The target was an ABM domain-containing protein from Pseudomonadota.

Target sequence: MILRLWRGRIRTADRQAYADYIGETGGADYRSTPGNLGFQMLFRDLGDGRSEVTTLSWWRTLEDITAFAGADIALARYYPEDDRFLLDRPREVEHHEVSADSLFSPPSPARRDDQRSGAT

Starting nanobody, numbered sequentially along the chain: QVQLQESGGGLVQAGGSLRLSCAASGRTSIIGAMGWFRQAPGKEREFVATIDLSDGSTYYTDSVKGRFTISRDNAKNTVYLQMNSLKPDDTAVYYCAARAGAFNLEMTEAQVAYWGQGTQVTVSS

The predicted pose of the binder on its target:
Amino acid sequence: MILRLWRGRIRTADRQAYADYIGETGGADYRSTPGNLGFQMLFRDLGDGRSEVTTLSWWRTLEDITAFAGADIALARYYPEDDRFLLDRPREVEHHEVSADSLFSPPSPARRDDQRSGAT
Amino acid sequence: QVQLQESGGGLVQAGGSLRLSCAASGRTSIIGAMGWFRQAPGKEREFVATIDLSDGSTYYTDSVKGRFTISRDNAKNTVYLQMNSLKPDDTAVYYCAARAGAFNLEMTEAQVAYWGQGTQVTVSS
């Protein structure tokens, strides 16, 4: 299992608008890409009117990431309106081999009935 | 949120040409790539071509390379598929498709966020 990690900065006032935008763009792409196991978007207030944004996405293999990110998976990928939000544009992302995991369990009968991902 | 409307389908003789159009409306600012799929009778829907709306990069399935050209008009939120040297095997319903990302232009059906209703292309021998 591979963790793909991207990190950037936004204005703290834009946190909800950016989260909504990424949910419609990157969130949809993650959910529809074979081999994606899930994603999270994290915010950390920097205390100066900016927030650090981290996106975590989990993948079965490095090869499965190519269907999302293209042939050069080390490059950061950006959506059409990212420039309205982002204060910086990192060129590259990190990939980590997951050596210990308690988050991604096989589906259970009780968990198959809990379809909370996606829409409000 | 995004609606796709195809036009330009019809009947044409083998060796002929057609130009398909797909106009996007609604919240088009979230769309990074648009393209075309097709479905022949009794077959699964297959990828044809994609264009990156920001930089104009294109990708084609092997069976249409050199004959089909995808292009864009961002001012009109419209993409075009110029189909030249048409063959009877090109007979299908052609579907416009859109997605948020443009990172891998070989689009799968699962990656399509928005579909058009389709336009019929019939190539007679």

Every structure and outcome here is a model's prediction, and none was measured at the bench.

Round 1 made the edit I30V in CDR1, where the binder's Ile30 had rested against the target's helical Tyr21. The predicted effect was strongly negative. The model found no reliable placement for the variant, and the starting design stayed the parent. Valine is one carbon shorter than isoleucine, so it may have fallen short of the tyrosine ring.

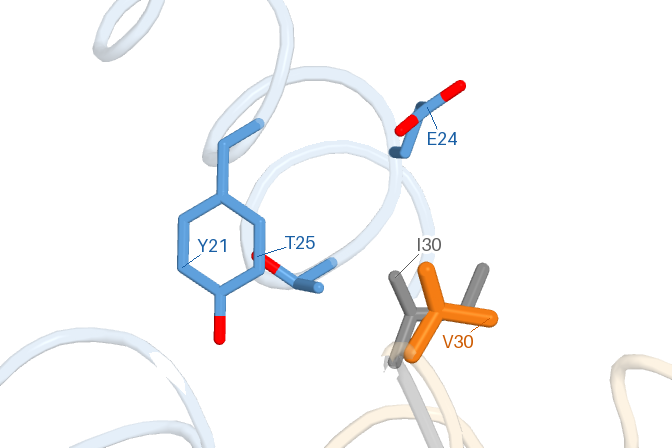
I30V overlaid on the parent's pose near target Tyr21, Glu24 and Thr25, with the old side chain gray, the new one orange and target residues blue. Throughout, dashed lines are the polar contacts of just the one model drawn; the text goes by what most predictions agree on, which may be fewer bonds.

Round 2 combined S29R, F103K and N104D. In CDR1, Ser29 had hydrogen-bonded to the target's Glu81. In CDR3, Phe103 had nestled among target Phe68, Ala69, Arg77, Tyr78 and Tyr79, while Asn104 bonded to the backbone of Thr66 and touched Ala67. The variant was far less likely to bind, by the model, and its pose was uncertain. Plausibly, lysine suited the aromatic site poorly and aspartate lacked asparagine's hydrogen-bond donor, but the edits could not be judged separately.

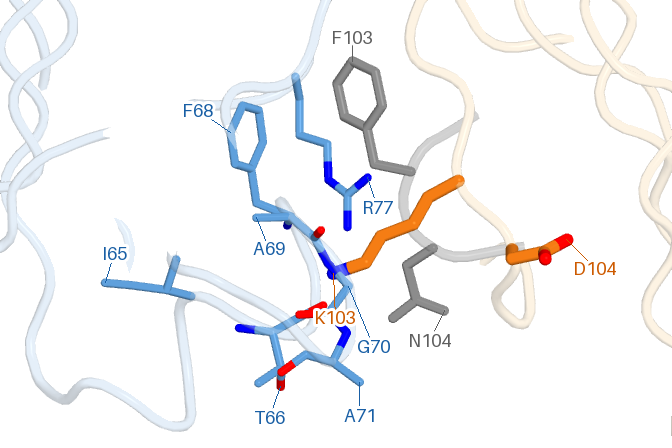
F103K and N104D overlaid on the parent's pose, with target Thr66, Phe68, Ala69 and Arg77.

Round 3 brought I30G, F103H and A110T. Ile30 had contacted target Tyr21 and Phe103 the site around Phe68 and Tyr79, while Ala110 in CDR3 only grazed Ser32. Together they were predicted to destabilize the complex severely, leaving no dependable pose. Glycine has no side chain and histidine is smaller and more polar than phenylalanine, so two hydrophobic contacts may have suffered at once.

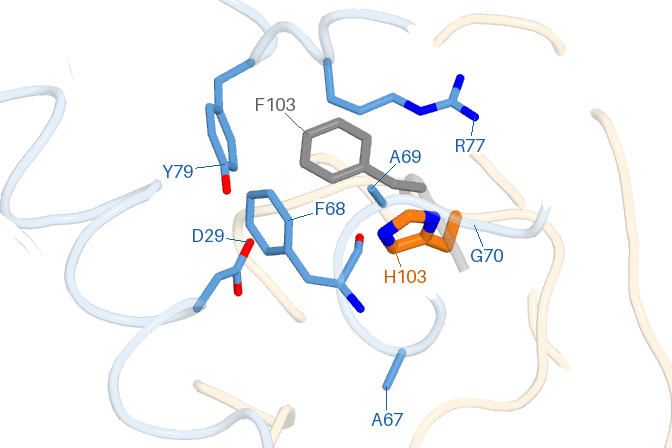
F103H overlaid on the parent's pose, near target Phe68, Ala69, Arg77 and Tyr79.

Round 4 tested F103Y alone, at the ring held between the target's helical Phe68 and Ala69 and its Arg77 to Tyr79 loop. This was a much poorer predicted binder, which the model could not dock with confidence. Tyrosine adds only a hydroxyl, suggesting that the site had little room or no partner for a polar tip.

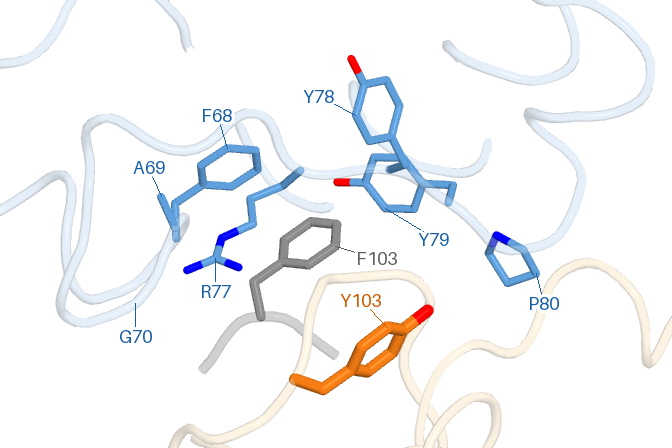
F103Y overlaid on the parent's pose, with target Phe68, Ala69, Arg77, Tyr78 and Tyr79.

In round 5 the edits were R99K, F103M and A110T. Arg99 in CDR3 had formed a salt bridge with target Asp29, Phe103 had filled the aromatic site, and Ala110 had brushed Ser32. The predicted effect was heavily negative, with no settled arrangement of the chains. Flexible methionine may have been a poor substitute for a flat ring, though the other edits could have contributed.

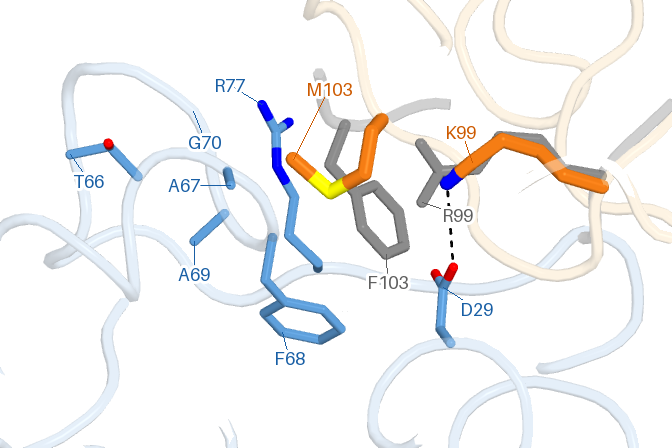
F103M and R99K, with target Asp29, Phe68, Ala69 and Arg77.

Round 6 made the single edit A110S, at a binder residue that had only skimmed the target's Ser32. By the model, binding became far less likely, and no trustworthy pose emerged. So faint a contact does not explain so large a loss.

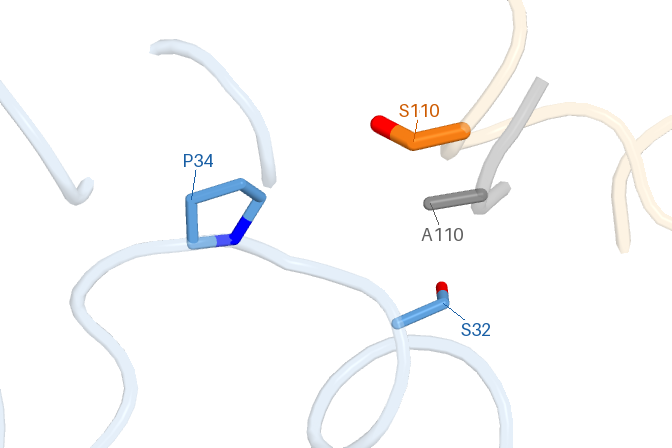
A110S beside target Ser32 and Pro34.

Round 7 grouped R27K, A100V and F103L. Arg27 in CDR1 had paired with target Glu24, Ala100 in CDR3 had lain against Thr25 and Tyr79, and Phe103 had sat by Phe68 and Tyr78. The outcome was a far poorer predicted binder with no well-defined pose. Leucine kept position 103 hydrophobic but removed the ring, a possible cause that was not isolated.

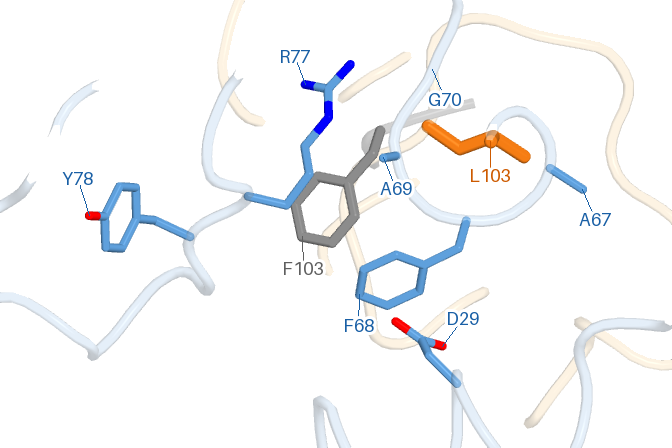
F103L among target Phe68, Ala69, Arg77 and Tyr78.

Round 8 applied R27Y, I30V and A110F, replacing the binder residues that met target Glu24, Tyr21 and, lightly, Ser32. The set was predicted to destabilize the complex greatly, and the placement was unreliable. Tyrosine could not keep the salt bridge, but I30V had done comparable harm alone and may have been enough.

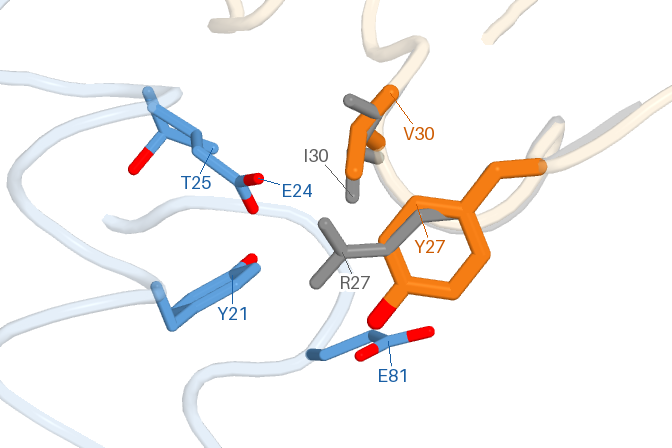
I30V and R27Y overlaid on the parent's pose, with target Tyr21, Glu24, Thr25 and Glu81.

Round 9 tested A100Y, where the binder's small alanine had touched target Thr25 and Tyr79. The predicted effect was positive, and this variant became the parent. Tyr100 kept both contacts and also reached Glu24 and Ala28 on the target helix, although the binder's Arg99 lost its salt bridge to Asp29. The ring probably covered enough additional surface to outweigh that loss.

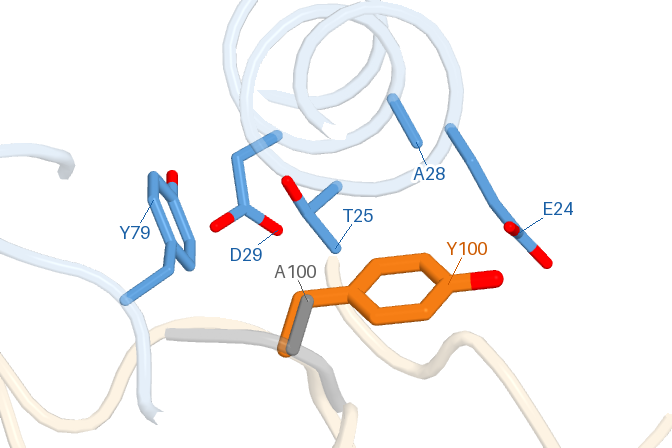
A100Y with target Glu24, Thr25, Ala28, Asp29 and Tyr79.

Round 10 changed CDR3 with Y100T, G101F and F103L. Tyr100 had spanned the target helix and Tyr79, Gly101 had made a backbone hydrogen bond to Asp29, and Phe103 had occupied the aromatic site. Against the parent, the variant was much less likely to bind, by the model, and had no convincing pose. Removing two fitted rings while adding bulk between them offered several possible causes.

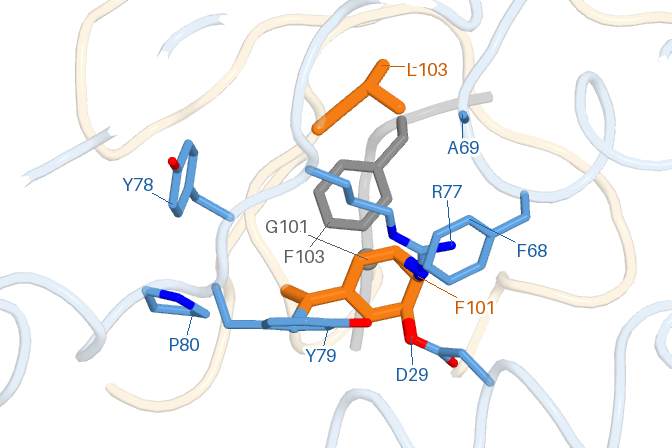
F103L and G101F near target Asp29, Phe68, Arg77 and Tyr79.

Round 11 made R99K alone. In this parent, Arg99 had only a glancing contact with the target's Ala67. The predicted effect was neutral, and the parent was kept. Lys99 made no consistent contact with the target, so exchanging one loosely engaged positive side chain for another apparently mattered little.

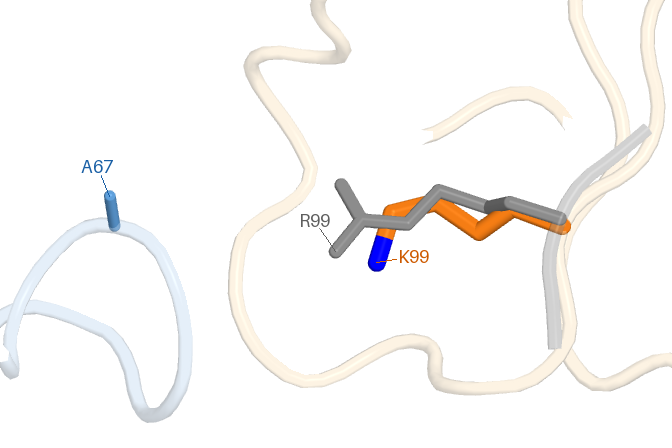
R99K near target Ala67.

Round 12 introduced Q111F in CDR3, where the glutamine had hydrogen-bonded to the backbone of target Ala67. It gave a poorer predicted binder. Phe111 lay against target Asp29, Ser32, Thr33 and Ala67, and the binder's Arg27 gained a salt bridge to Glu81. However, the ring could not replace the glutamine's bond, and Gly101 lost its own bond to Asp29. Wider contact on this rather polar patch seemed not to repay the missing hydrogen bonds.

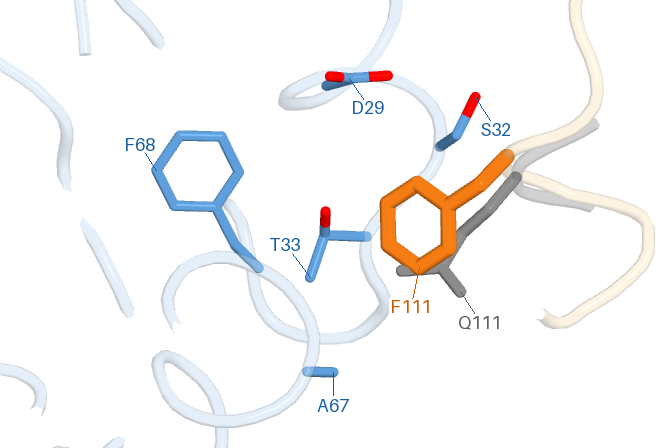
Q111F with target Asp29, Ser32, Thr33, Ala67 and Phe68.

Round 13 combined R27Y, I31F and Q111T. Arg27 had paired with target Glu24, Ile31 in CDR1 had just reached Pro80, and Gln111 had bonded to the Ala67 backbone. The predicted effect was sharply negative, and the model settled on no clear pose. Losing the charge at 27 and the reach at 111 may both have hurt, as may the added bulk at 31.

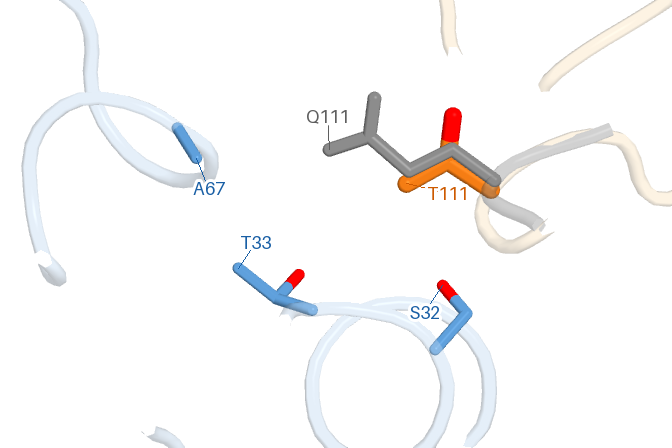
Q111T overlaid on the parent's pose, with target Ser32, Thr33 and Ala67.

Round 14 consisted of R27N, G101M and A110P, at the binder's salt bridge to Glu24, its backbone bond to Asp29 and its light touch on Ser32. These edits were predicted to destabilize the complex badly, and the docking was uncertain. Asparagine removed a charge, while methionine and proline could each have distorted CDR3. Their shares of the loss were unknown.

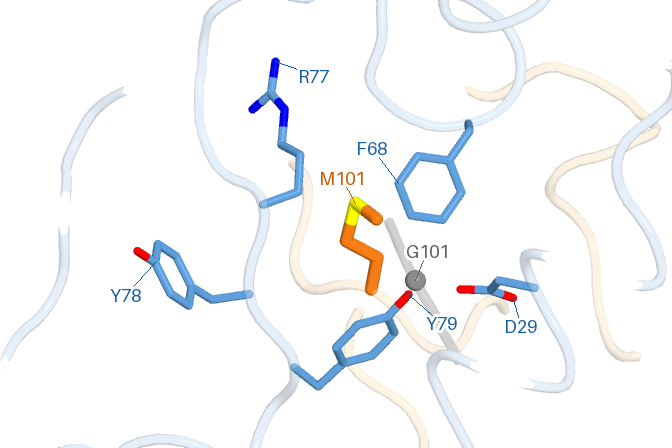
G101M near target Asp29, Phe68, Arg77, Tyr78 and Tyr79.

Round 15 isolated G101F, at the glycine whose backbone had bonded to target Asp29. The model rated the variant far less likely to bind and gave it no reliable pose. Glycine probably let the loop approach the helix closely, or adopt a bend that residues with side chains resist.

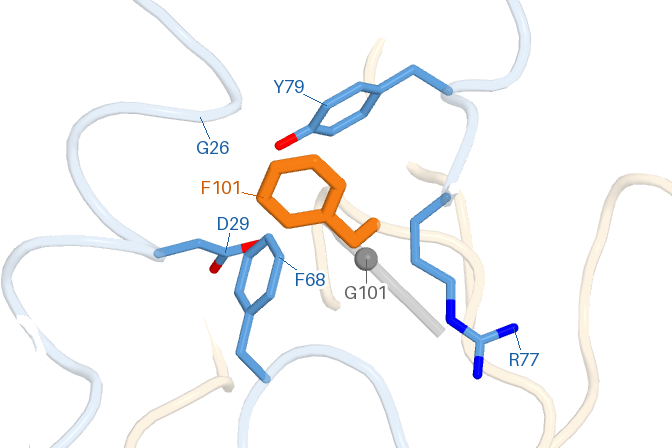
G101F with target Gly26, Asp29, Phe68, Arg77 and Tyr79.

Round 16 made R99K, E109A and A113S, all in CDR3. Arg99 had grazed target Ala67, and neither Glu109 nor Ala113 had a lasting target contact. The combination was predicted to stabilize the complex and was carried forward as the parent. Lys99 formed a salt bridge with target Asp29, while Ala109 and Ser113 made no persistent contact. Since R99K alone had been neutral, one or both of the other edits probably helped indirectly, perhaps by adjusting the loop or removing negative charge near an acidic target surface.

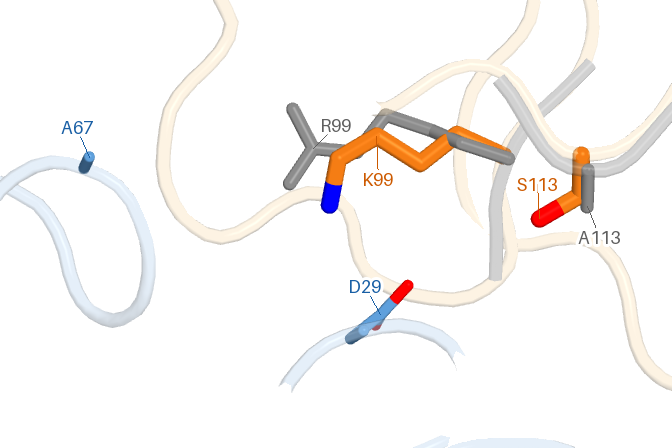
R99K and A113S with target Asp29 and Ala67.

Round 17 applied K99R, Y100A and G101S. Lys99 had paired with target Asp29, Tyr100 had covered Glu24, Thr25, Ala28 and Tyr79, and Gly101 had bonded to Asp29 through its backbone. The result was a much poorer predicted binder. Arg99 kept the salt bridge, but Ala100 reached only Thr25 and Tyr79, and Ser101 merely brushed Asp29, Phe68 and Tyr79 without the hydrogen bond. The losses at 100 and 101 were the likelier causes, in line with rounds 9 and 15.

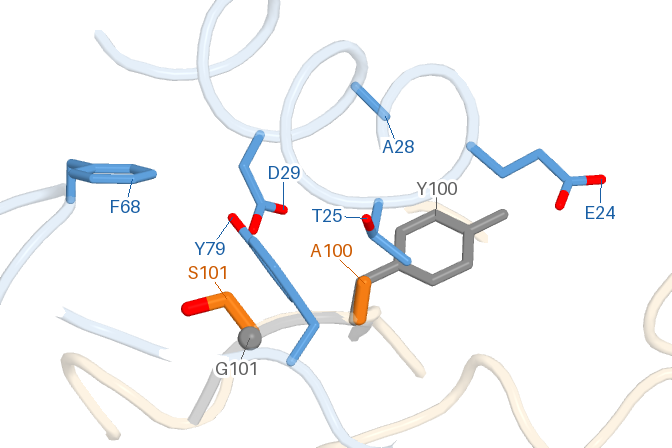
Y100A and G101S with target Glu24, Thr25, Ala28, Asp29, Phe68 and Tyr79.

Round 18 brought R27K, I31V and M107I. Arg27 had formed a salt bridge with target Glu24, Ile31 had lightly touched Pro80, and Met107 in CDR3 had no regular target contact. By the model, this variant was more likely to bind, and it replaced the parent. Lys27 kept the salt bridge, Val31 still skimmed Pro80, and Ile107 made no steady contact. The binder's unedited Ile30 gained contacts with target Glu24, Thr25 and Glu81, suggesting that CDR1 had settled closer, though no single edit could be credited.

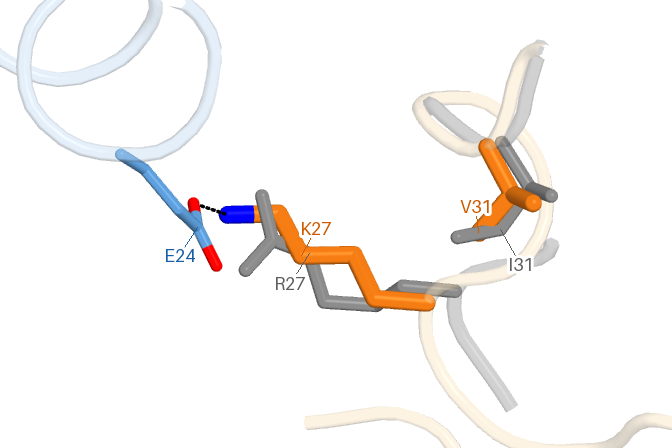
R27K and I31V with target Glu24.

The round 18 design was the best overall, a far better predicted binder than the start, with a confidently modelled interface. It carried R27K, I31V, R99K, A100Y, M107I, E109A and A113S.

Final sequence: QVQLQESGGGLVQAGGSLRLSCAASGKTSIVGAMGWFRQAPGKEREFVATIDLSDGSTYYTDSVKGRFTISRDNAKNTVYLQMNSLKPDDTAVYYCAAKYGAFNLEITAAQVSYWGQGTQVTVSS

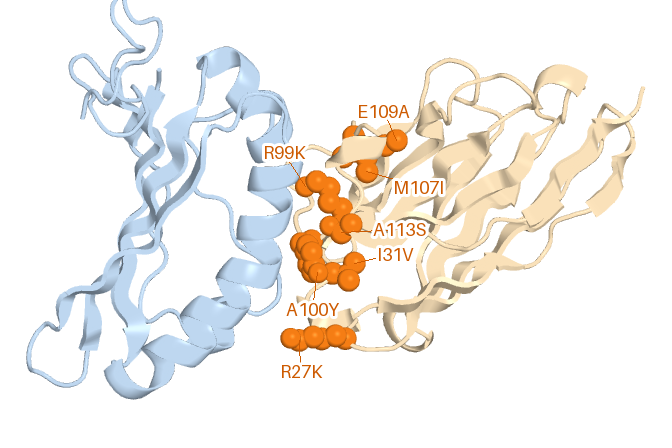
The whole final complex, with the target pale blue, the binder pale orange and the side chains that differ from the start as orange spheres.

For this target, the predictions favored a hydrophobic core bordered by polar contacts. The binder's Phe103 fitted the site formed by target Phe68, Ala69 and Arg77 to Tyr79, Ile30 lay against Tyr21 and its neighbours, and a large ring at 100 spanned the helix and Tyr79. Positive side chains at 27 and 99, both lysine in the best design, matched the target's Glu24 and Asp29. Gly101 supplied a backbone bond to Asp29, and Gln111 bonded to the Ala67 backbone. Ser29 and Asn104 bonded to Glu81 and the Thr66 backbone, although neither was tested alone.

The predictions argued against shortening Ile30, replacing Phe103 even with tyrosine, adding a side chain at 101 or trading the amide at 111 for a ring. Every variant that altered Ala110 also fared badly, despite that residue's slight contact. The modelled gains came from filling the space beside position 100 and from combined edits that preserved the existing anchors.